Scientist: The target is a sterol carrier protein from Actinomycetes.

Target sequence: MPFTDTADATHYLASVFQAGFDDPEISPALAKSGLVLRMDVTEPELVMTVDLVNQTIHTGDSDSGAPEANMTLGLTADTANRFWQGKVSVPLAVARGQIKLGGALPKLIALLPSAKPIQQRYVATLAADGRADLIA

Starting binder: NPLDIFTKEEEERFFIELKNSLKERLGEEKYGEFSEEELKKILRNLQRSVAERGFAKQFDELMRFFFNHMSKEDFKEFLKLD

Colleague: All structures here, and every verdict on binding, are computed rather than measured.

Scientist: Would you expect Asp74Phe with Leu81Ala to help this binder engage the target?

Colleague: The binder's Asp74, in helix 5, hydrogen-bonds to target Ser89 and rests against Leu92, while its loop residue Leu81 grazes target Arg96. No, the pair should greatly hinder engagement. No reliable bound pose emerges, and I can't separate the two substitutions.

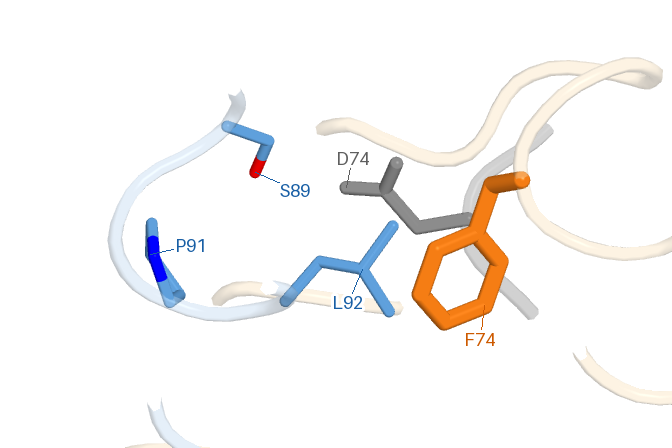
Asp74Phe near target Ser89, Pro91 and Leu92, with the old side chain gray, the new one orange and target residues blue. The close-ups each come from a single predicted structure, whose polar contacts are dashed; only those that persist from model to model count as bonds in the text.

Scientist: Suppose Phe55Tyr and Leu81Glu were present. Would this become a poorer binder?

Colleague: Phe55, in a binder loop, lies against target Leu101, and Leu81 grazes target Arg96. No, a better one is predicted, so this becomes the parent sequence. Tyr55 keeps the packing and adds a hydrogen bond to Leu101's backbone, plausibly through its hydroxyl. Glu81 still only grazes Arg96, but binder Glu77 gains a backbone hydrogen bond there, so either substitution could contribute.

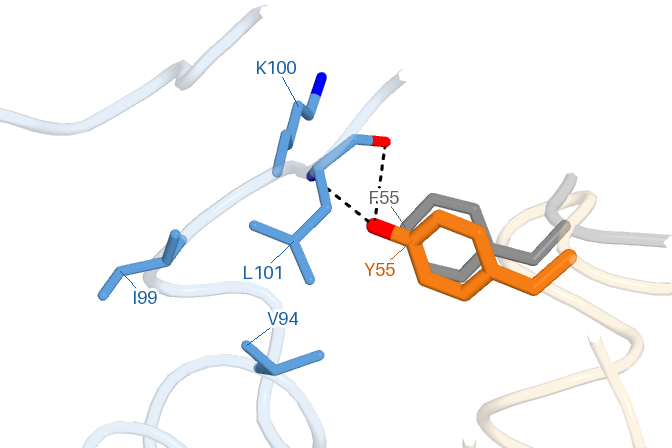
Phe55Tyr beside target Val94, Ile99, Lys100 and Leu101.

Scientist: How's binding affected by Gln58His with Phe65Asn?

Colleague: Loop residue Gln58 brushes target Gly103 and Leu105, while Phe65, in helix 4, covers target Val90, Pro91 and Ile109. Very negatively, the prediction says. There's no dependable pose. A small polar asparagine probably suits that hydrophobic patch poorly, though His58 may share the blame.

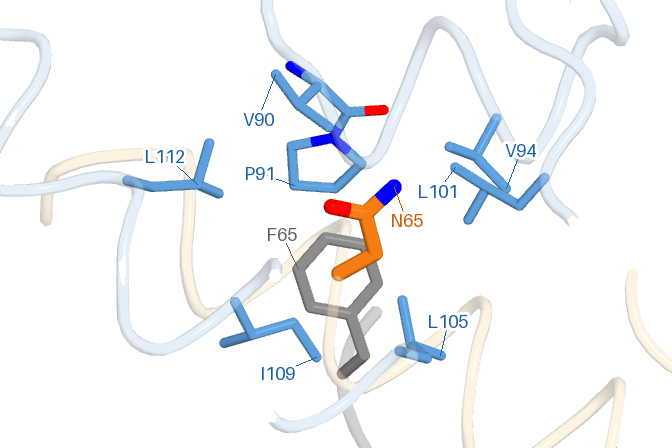
Phe65Asn overlaid on the parent pose, near target Val90, Pro91 and Ile109.

Scientist: Assess whether Met70Leu damages binding to the target.

Colleague: Met70, in the loop after helix 4, contacts target Pro91 and Leu92. It does; predicted binding suffers. Leucine keeps both contacts, but nearby packing shifts, with binder Phe66 losing Pro91 and binder Glu77 losing Leu92. Its branched shape may fit less easily than flexible methionine.

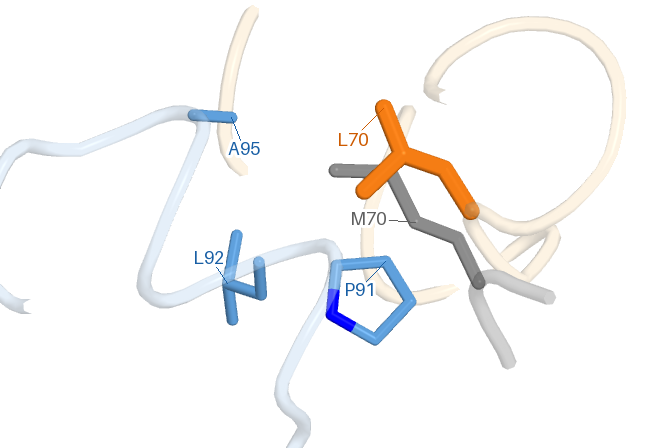
Met70Leu beside target Pro91, Leu92 and Ala95.

Scientist: I'm tempted to drop Tyr55Phe with Asp74Asn from the panel. Would that mean missing a better binder?

Colleague: Tyr55 hydrogen-bonds to target Leu101, and Asp74 to target Ser89. No, drop it; computed binding declines sharply, leaving no convincing pose. The starting binder docked with Phe55, so I suspect the lost charge at 74, though this pair can't establish that.

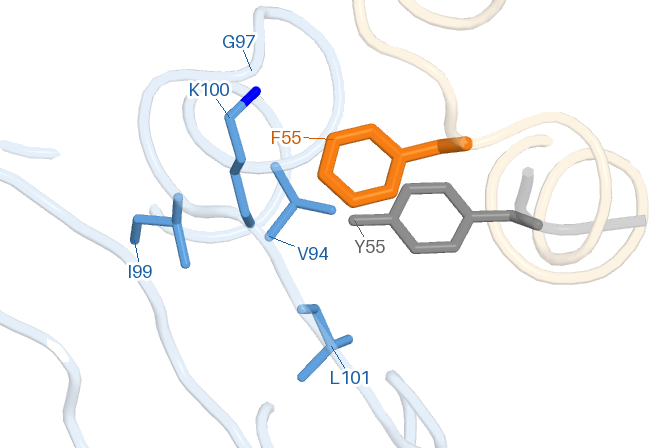
Tyr55Phe near target Val94, Gly97 and Leu101.

Scientist: Before I put Leu62Glu with Asp74Val on the order sheet, tell me: does it hurt binding?

Colleague: Leu62, in helix 4, meets target Leu105, and Asp74 holds target Ser89 and Leu92. Yes, binding is expected to suffer badly. The binder can't be placed reliably. A charge against leucine and a valine side chain unable to hydrogen-bond are both plausible causes.

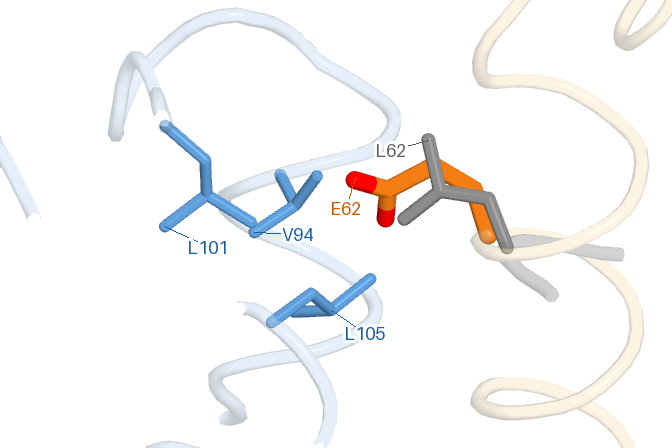
Leu62Glu overlaid on the parent pose, near target Val94, Leu101 and Leu105.

Scientist: Would you expect Asp74Tyr alone to help the binder engage?

Colleague: That isolates the aspartate contacting target Ser89 and Leu92. No, it should severely hinder engagement. No trustworthy pose remains, so changing this one position is enough. I infer that the spot beside Ser89 suits a short, charged hydrogen-bond acceptor much better than a bulky ring.

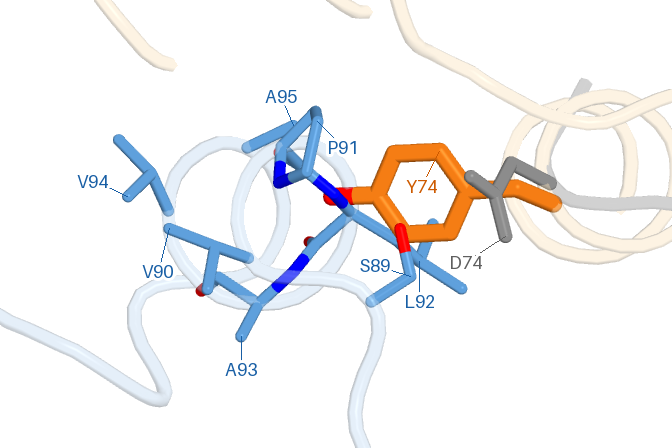
Asp74Tyr overlaid on the parent pose, near target Ser89, Pro91 and Leu92.

Scientist: Suppose Leu46Phe were present. Would the binder be poorer?

Colleague: Leu46, in helix 3, only skims target Ala95. Yes, a poorer one is predicted. Phenylalanine gains no more contact with Ala95, while binder Phe66 loses target Pro91 and binder Glu77 loses its backbone hydrogen bond to target Arg96. The extra bulk may unsettle neighboring helices.

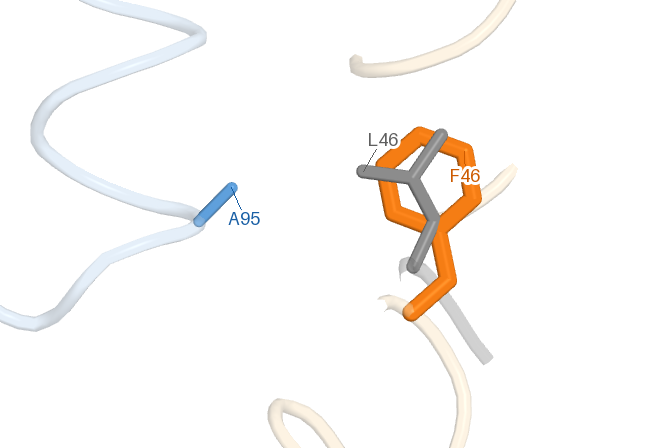
Leu46Phe beside target Ala95.

Scientist: How's binding affected by Phe78Ile?

Colleague: Phe78, in helix 5, sits against target Leu92 and Ala95. Very positively, by prediction, and this variant becomes the parent sequence. Ile78 keeps only Leu92, and binder Glu77 loses its backbone hydrogen bond to target Arg96, so the contacts don't explain the gain. Perhaps a smaller hydrophobic side chain lets the helix settle better.

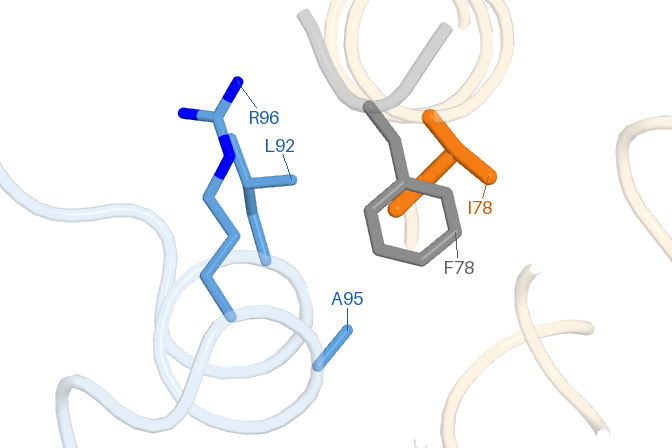
Phe78Ile beside target Leu92, Ala95 and Arg96.

Scientist: Assess whether Gln58Thr with Asp74Gln damages binding.

Colleague: Gln58 now hydrogen-bonds to the backbone of target Gly103, and Asp74 to target Ser89. It does; modelled binding suffers greatly, with no credible pose. Both replacements are polar, but threonine may be too short at 58, and glutamine too long or lacking the needed charge at 74.

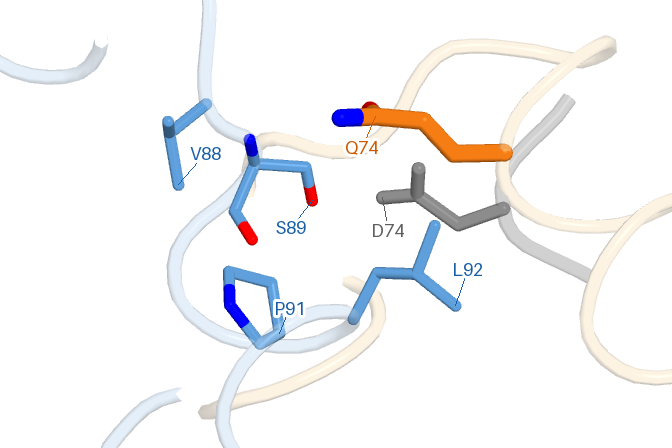
Asp74Gln overlaid on the parent pose, near target Val88, Ser89, Pro91 and Leu92.

Scientist: I'm tempted to drop Tyr55Phe with Gln58Lys. Would I miss a better binder?

Colleague: Tyr55 and Gln58 hydrogen-bond to the target backbone at Leu101 and Gly103, respectively. No, drop it; predicted binding declines. Phe55 makes no lasting contact, Lys58 merely brushes Gly103, and binder Leu62 loses target Leu105. Together, the two hydrogen bonds probably help hold this loop against the target.

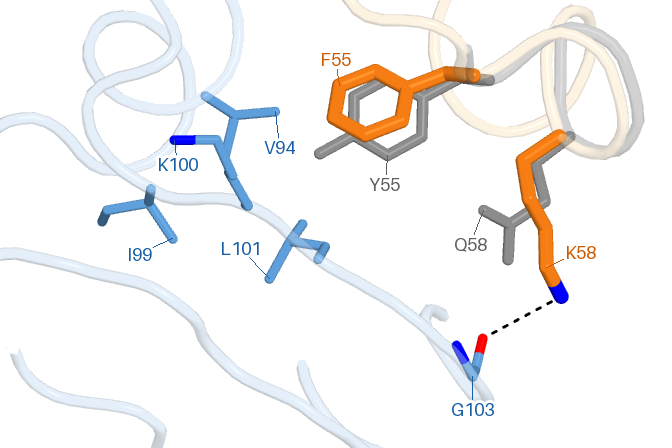
Tyr55Phe and Gln58Lys near target Val94, Leu101 and Gly103.

Scientist: Before I order Phe59Lys with Glu61Ile, tell me: does it hurt binding?

Colleague: Both sit in helix 4, where Phe59 has no consistent target contact and Glu61 leans on target Pro106. No, it's actually predicted to help, and both join the parent sequence. Lys59 stays off the target, while Ile61 reaches Leu105 as well as Pro106. Binder Ser49 and Arg53 gain packing against target Ala95, though binder Glu81 loses a salt bridge to target Arg96. Isoleucine plausibly suits its nonpolar neighbors better than glutamate, but Lys59 may contribute too.

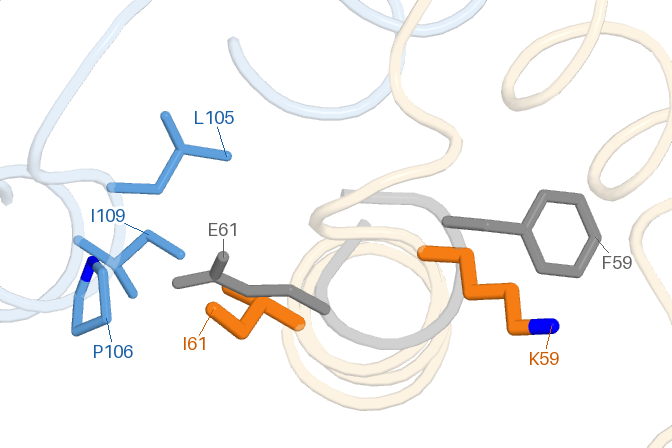
Glu61Ile and Phe59Lys with target Leu105, Pro106 and Ile109.

Scientist: Would you expect Gln58Val with Leu62Ala to help engagement?

Colleague: Both original residues touch target Leu105, and Gln58 also hydrogen-bonds to target Gly103. No, the pair should hinder engagement. Val58 loses both contacts, Ala62 scarcely reaches Leu105, and binder Phe65 slips off target Val90 and Leu112. The shorter side chains probably leave this region underpacked.

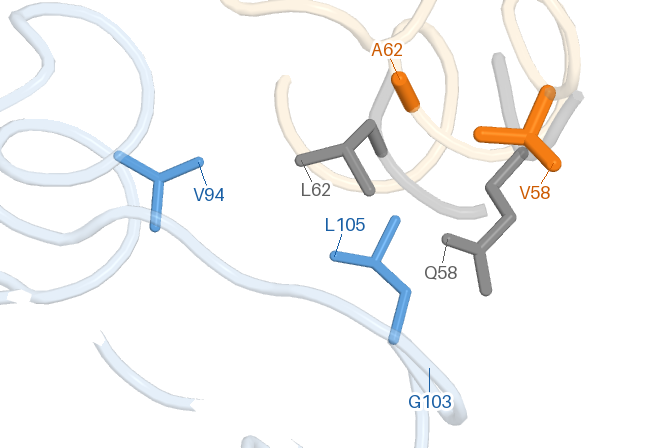
Gln58Val and Leu62Ala near target Val94, Gly103 and Leu105.

Scientist: Suppose Arg64Lys were present. Would this become a poorer binder?

Colleague: Arg64, in helix 4, has no persistent contact with the target. No, it's predicted to be about as good as before. Lysine likewise stays clear and keeps the positive charge, which likely explains the tolerance. The parent sequence retains Arg64.

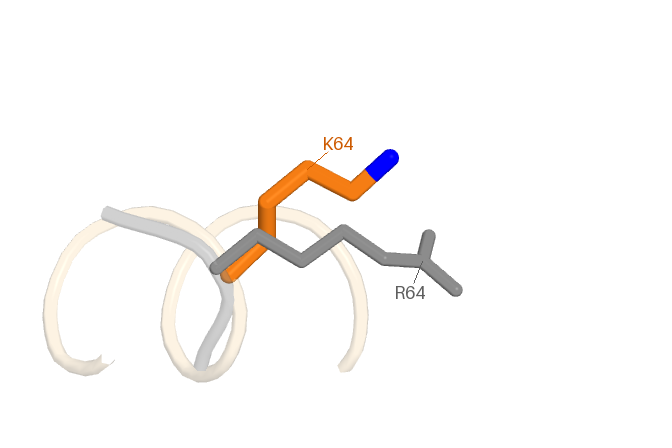
Arg64Lys, with no target residue close enough to draw.

Scientist: How's binding affected by Phe66Met?

Colleague: Phe66, in helix 4, presses against target Pro91, Val94 and Ala95. Computed binding isn't really affected. Methionine only brushes Pro91 and Ala95, suggesting that the ring contributes less than its contacts imply. The parent sequence keeps Phe66.

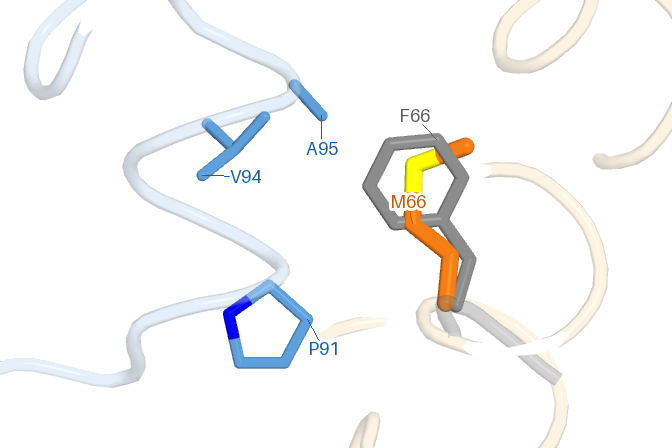
Phe66Met beside target Pro91, Val94 and Ala95.

Scientist: Assess whether Gln58Val with Asp74Leu damages binding.

Colleague: Gln58 engages target Gly103 and Leu105, and Asp74 engages target Ser89 and Leu92. It does; predicted binding suffers heavily. No clear pose forms. Neither new side chain can hydrogen-bond, and since the earlier Val58 variant still docked, Leu74 is the likelier main cause.

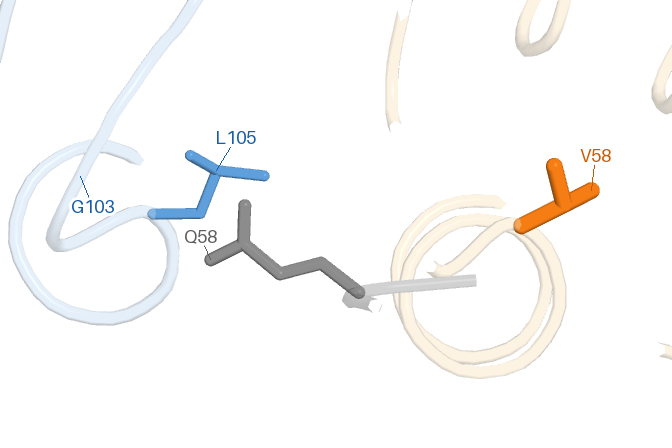
Gln58Val overlaid on the parent pose, near target Gly103 and Leu105.

Scientist: I'm tempted to drop Glu77Arg. Would that mean missing a better binder?

Colleague: Glu77, in helix 5, touches target Leu92 and forms a salt bridge with target Arg96. No, it's expected to bind about the same, so Glu77 stays. Arginine keeps the Leu92 contact but puts a like charge near Arg96. Binder Glu81 picks up a salt bridge to Arg96, which may compensate.

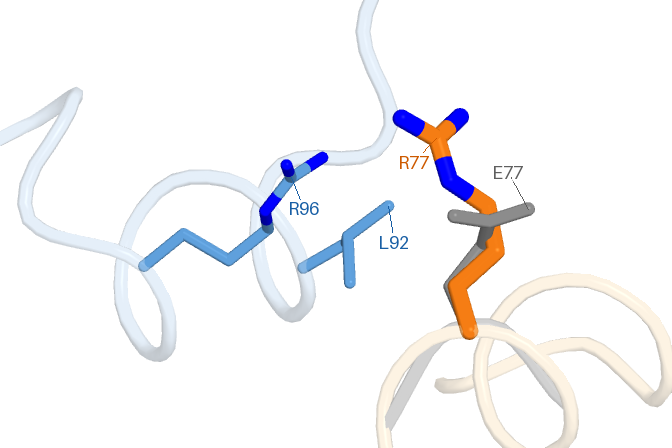
Glu77Arg beside target Leu92 and Arg96.

Scientist: Before I put His69Lys on the order sheet, does it hurt binding?

Colleague: His69, at the end of helix 4, rests on target Pro91. Yes, modelled binding suffers greatly. Lysine still touches Pro91, but binder Gln58 loses target Gly103 and Leu105, and binder Tyr55 loses target Val94. Replacing a compact ring with a long charged chain may shift the binder, though the local contacts don't show how.

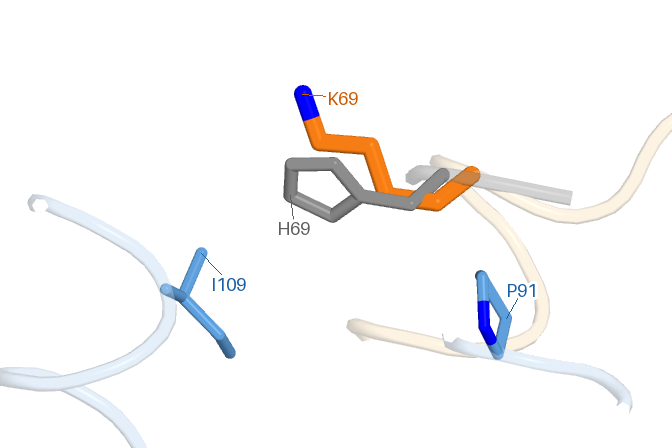
His69Lys near target Pro91 and Ile109.

Scientist: Which variant comes out best overall?

Colleague: The one carrying Phe55Tyr, Phe59Lys, Glu61Ile, Phe78Ile and Leu81Glu. It's predicted to bind far better than the starting binder, with a confidently modelled interface.

Its sequence: NPLDIFTKEEEERFFIELKNSLKERLGEEKYGEFSEEELKKILRNLQRSVAERGYAKQKDILMRFFFNHMSKEDFKEILKED

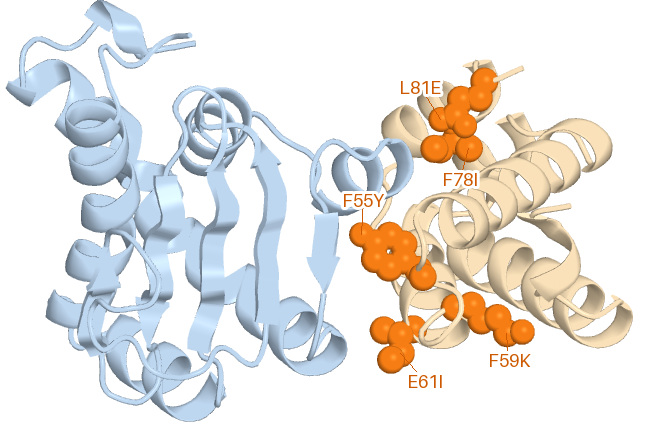
The whole final complex, with the target pale blue, the binder pale orange and side chains that differ from the start as orange spheres.

Scientist: So what does this target want from a binder?

Colleague: The predictions favor a hydrophobic face with hydrogen bonds at its edges. Binder Ile61, Leu62 and Phe65 cover the target's Val90, Pro91, Leu105, Pro106, Ile109 and Leu112. Beside target Pro91, histidine is favored over lysine at binder position 69, and methionine over leucine at 70. Against target Leu92, isoleucine at 78 is strongly preferred to phenylalanine.

For the hydrogen bonds, they favor Tyr55 and Gln58 reaching the target backbone at Leu101 and Gly103, and especially Asp74 meeting target Ser89. Every variant replacing that aspartate fares far worse, although only Asp74Tyr isolates it. Binder Ser49 and Arg53 also bond to the target backbone, but no variant tests them.

The predictions tolerate lysine at 64, methionine at 66 and arginine at 77. They argue against phenylalanine at 46 and, on the evidence of paired substitutions, against replacing Gln58 or putting small or polar side chains at 62 and 65.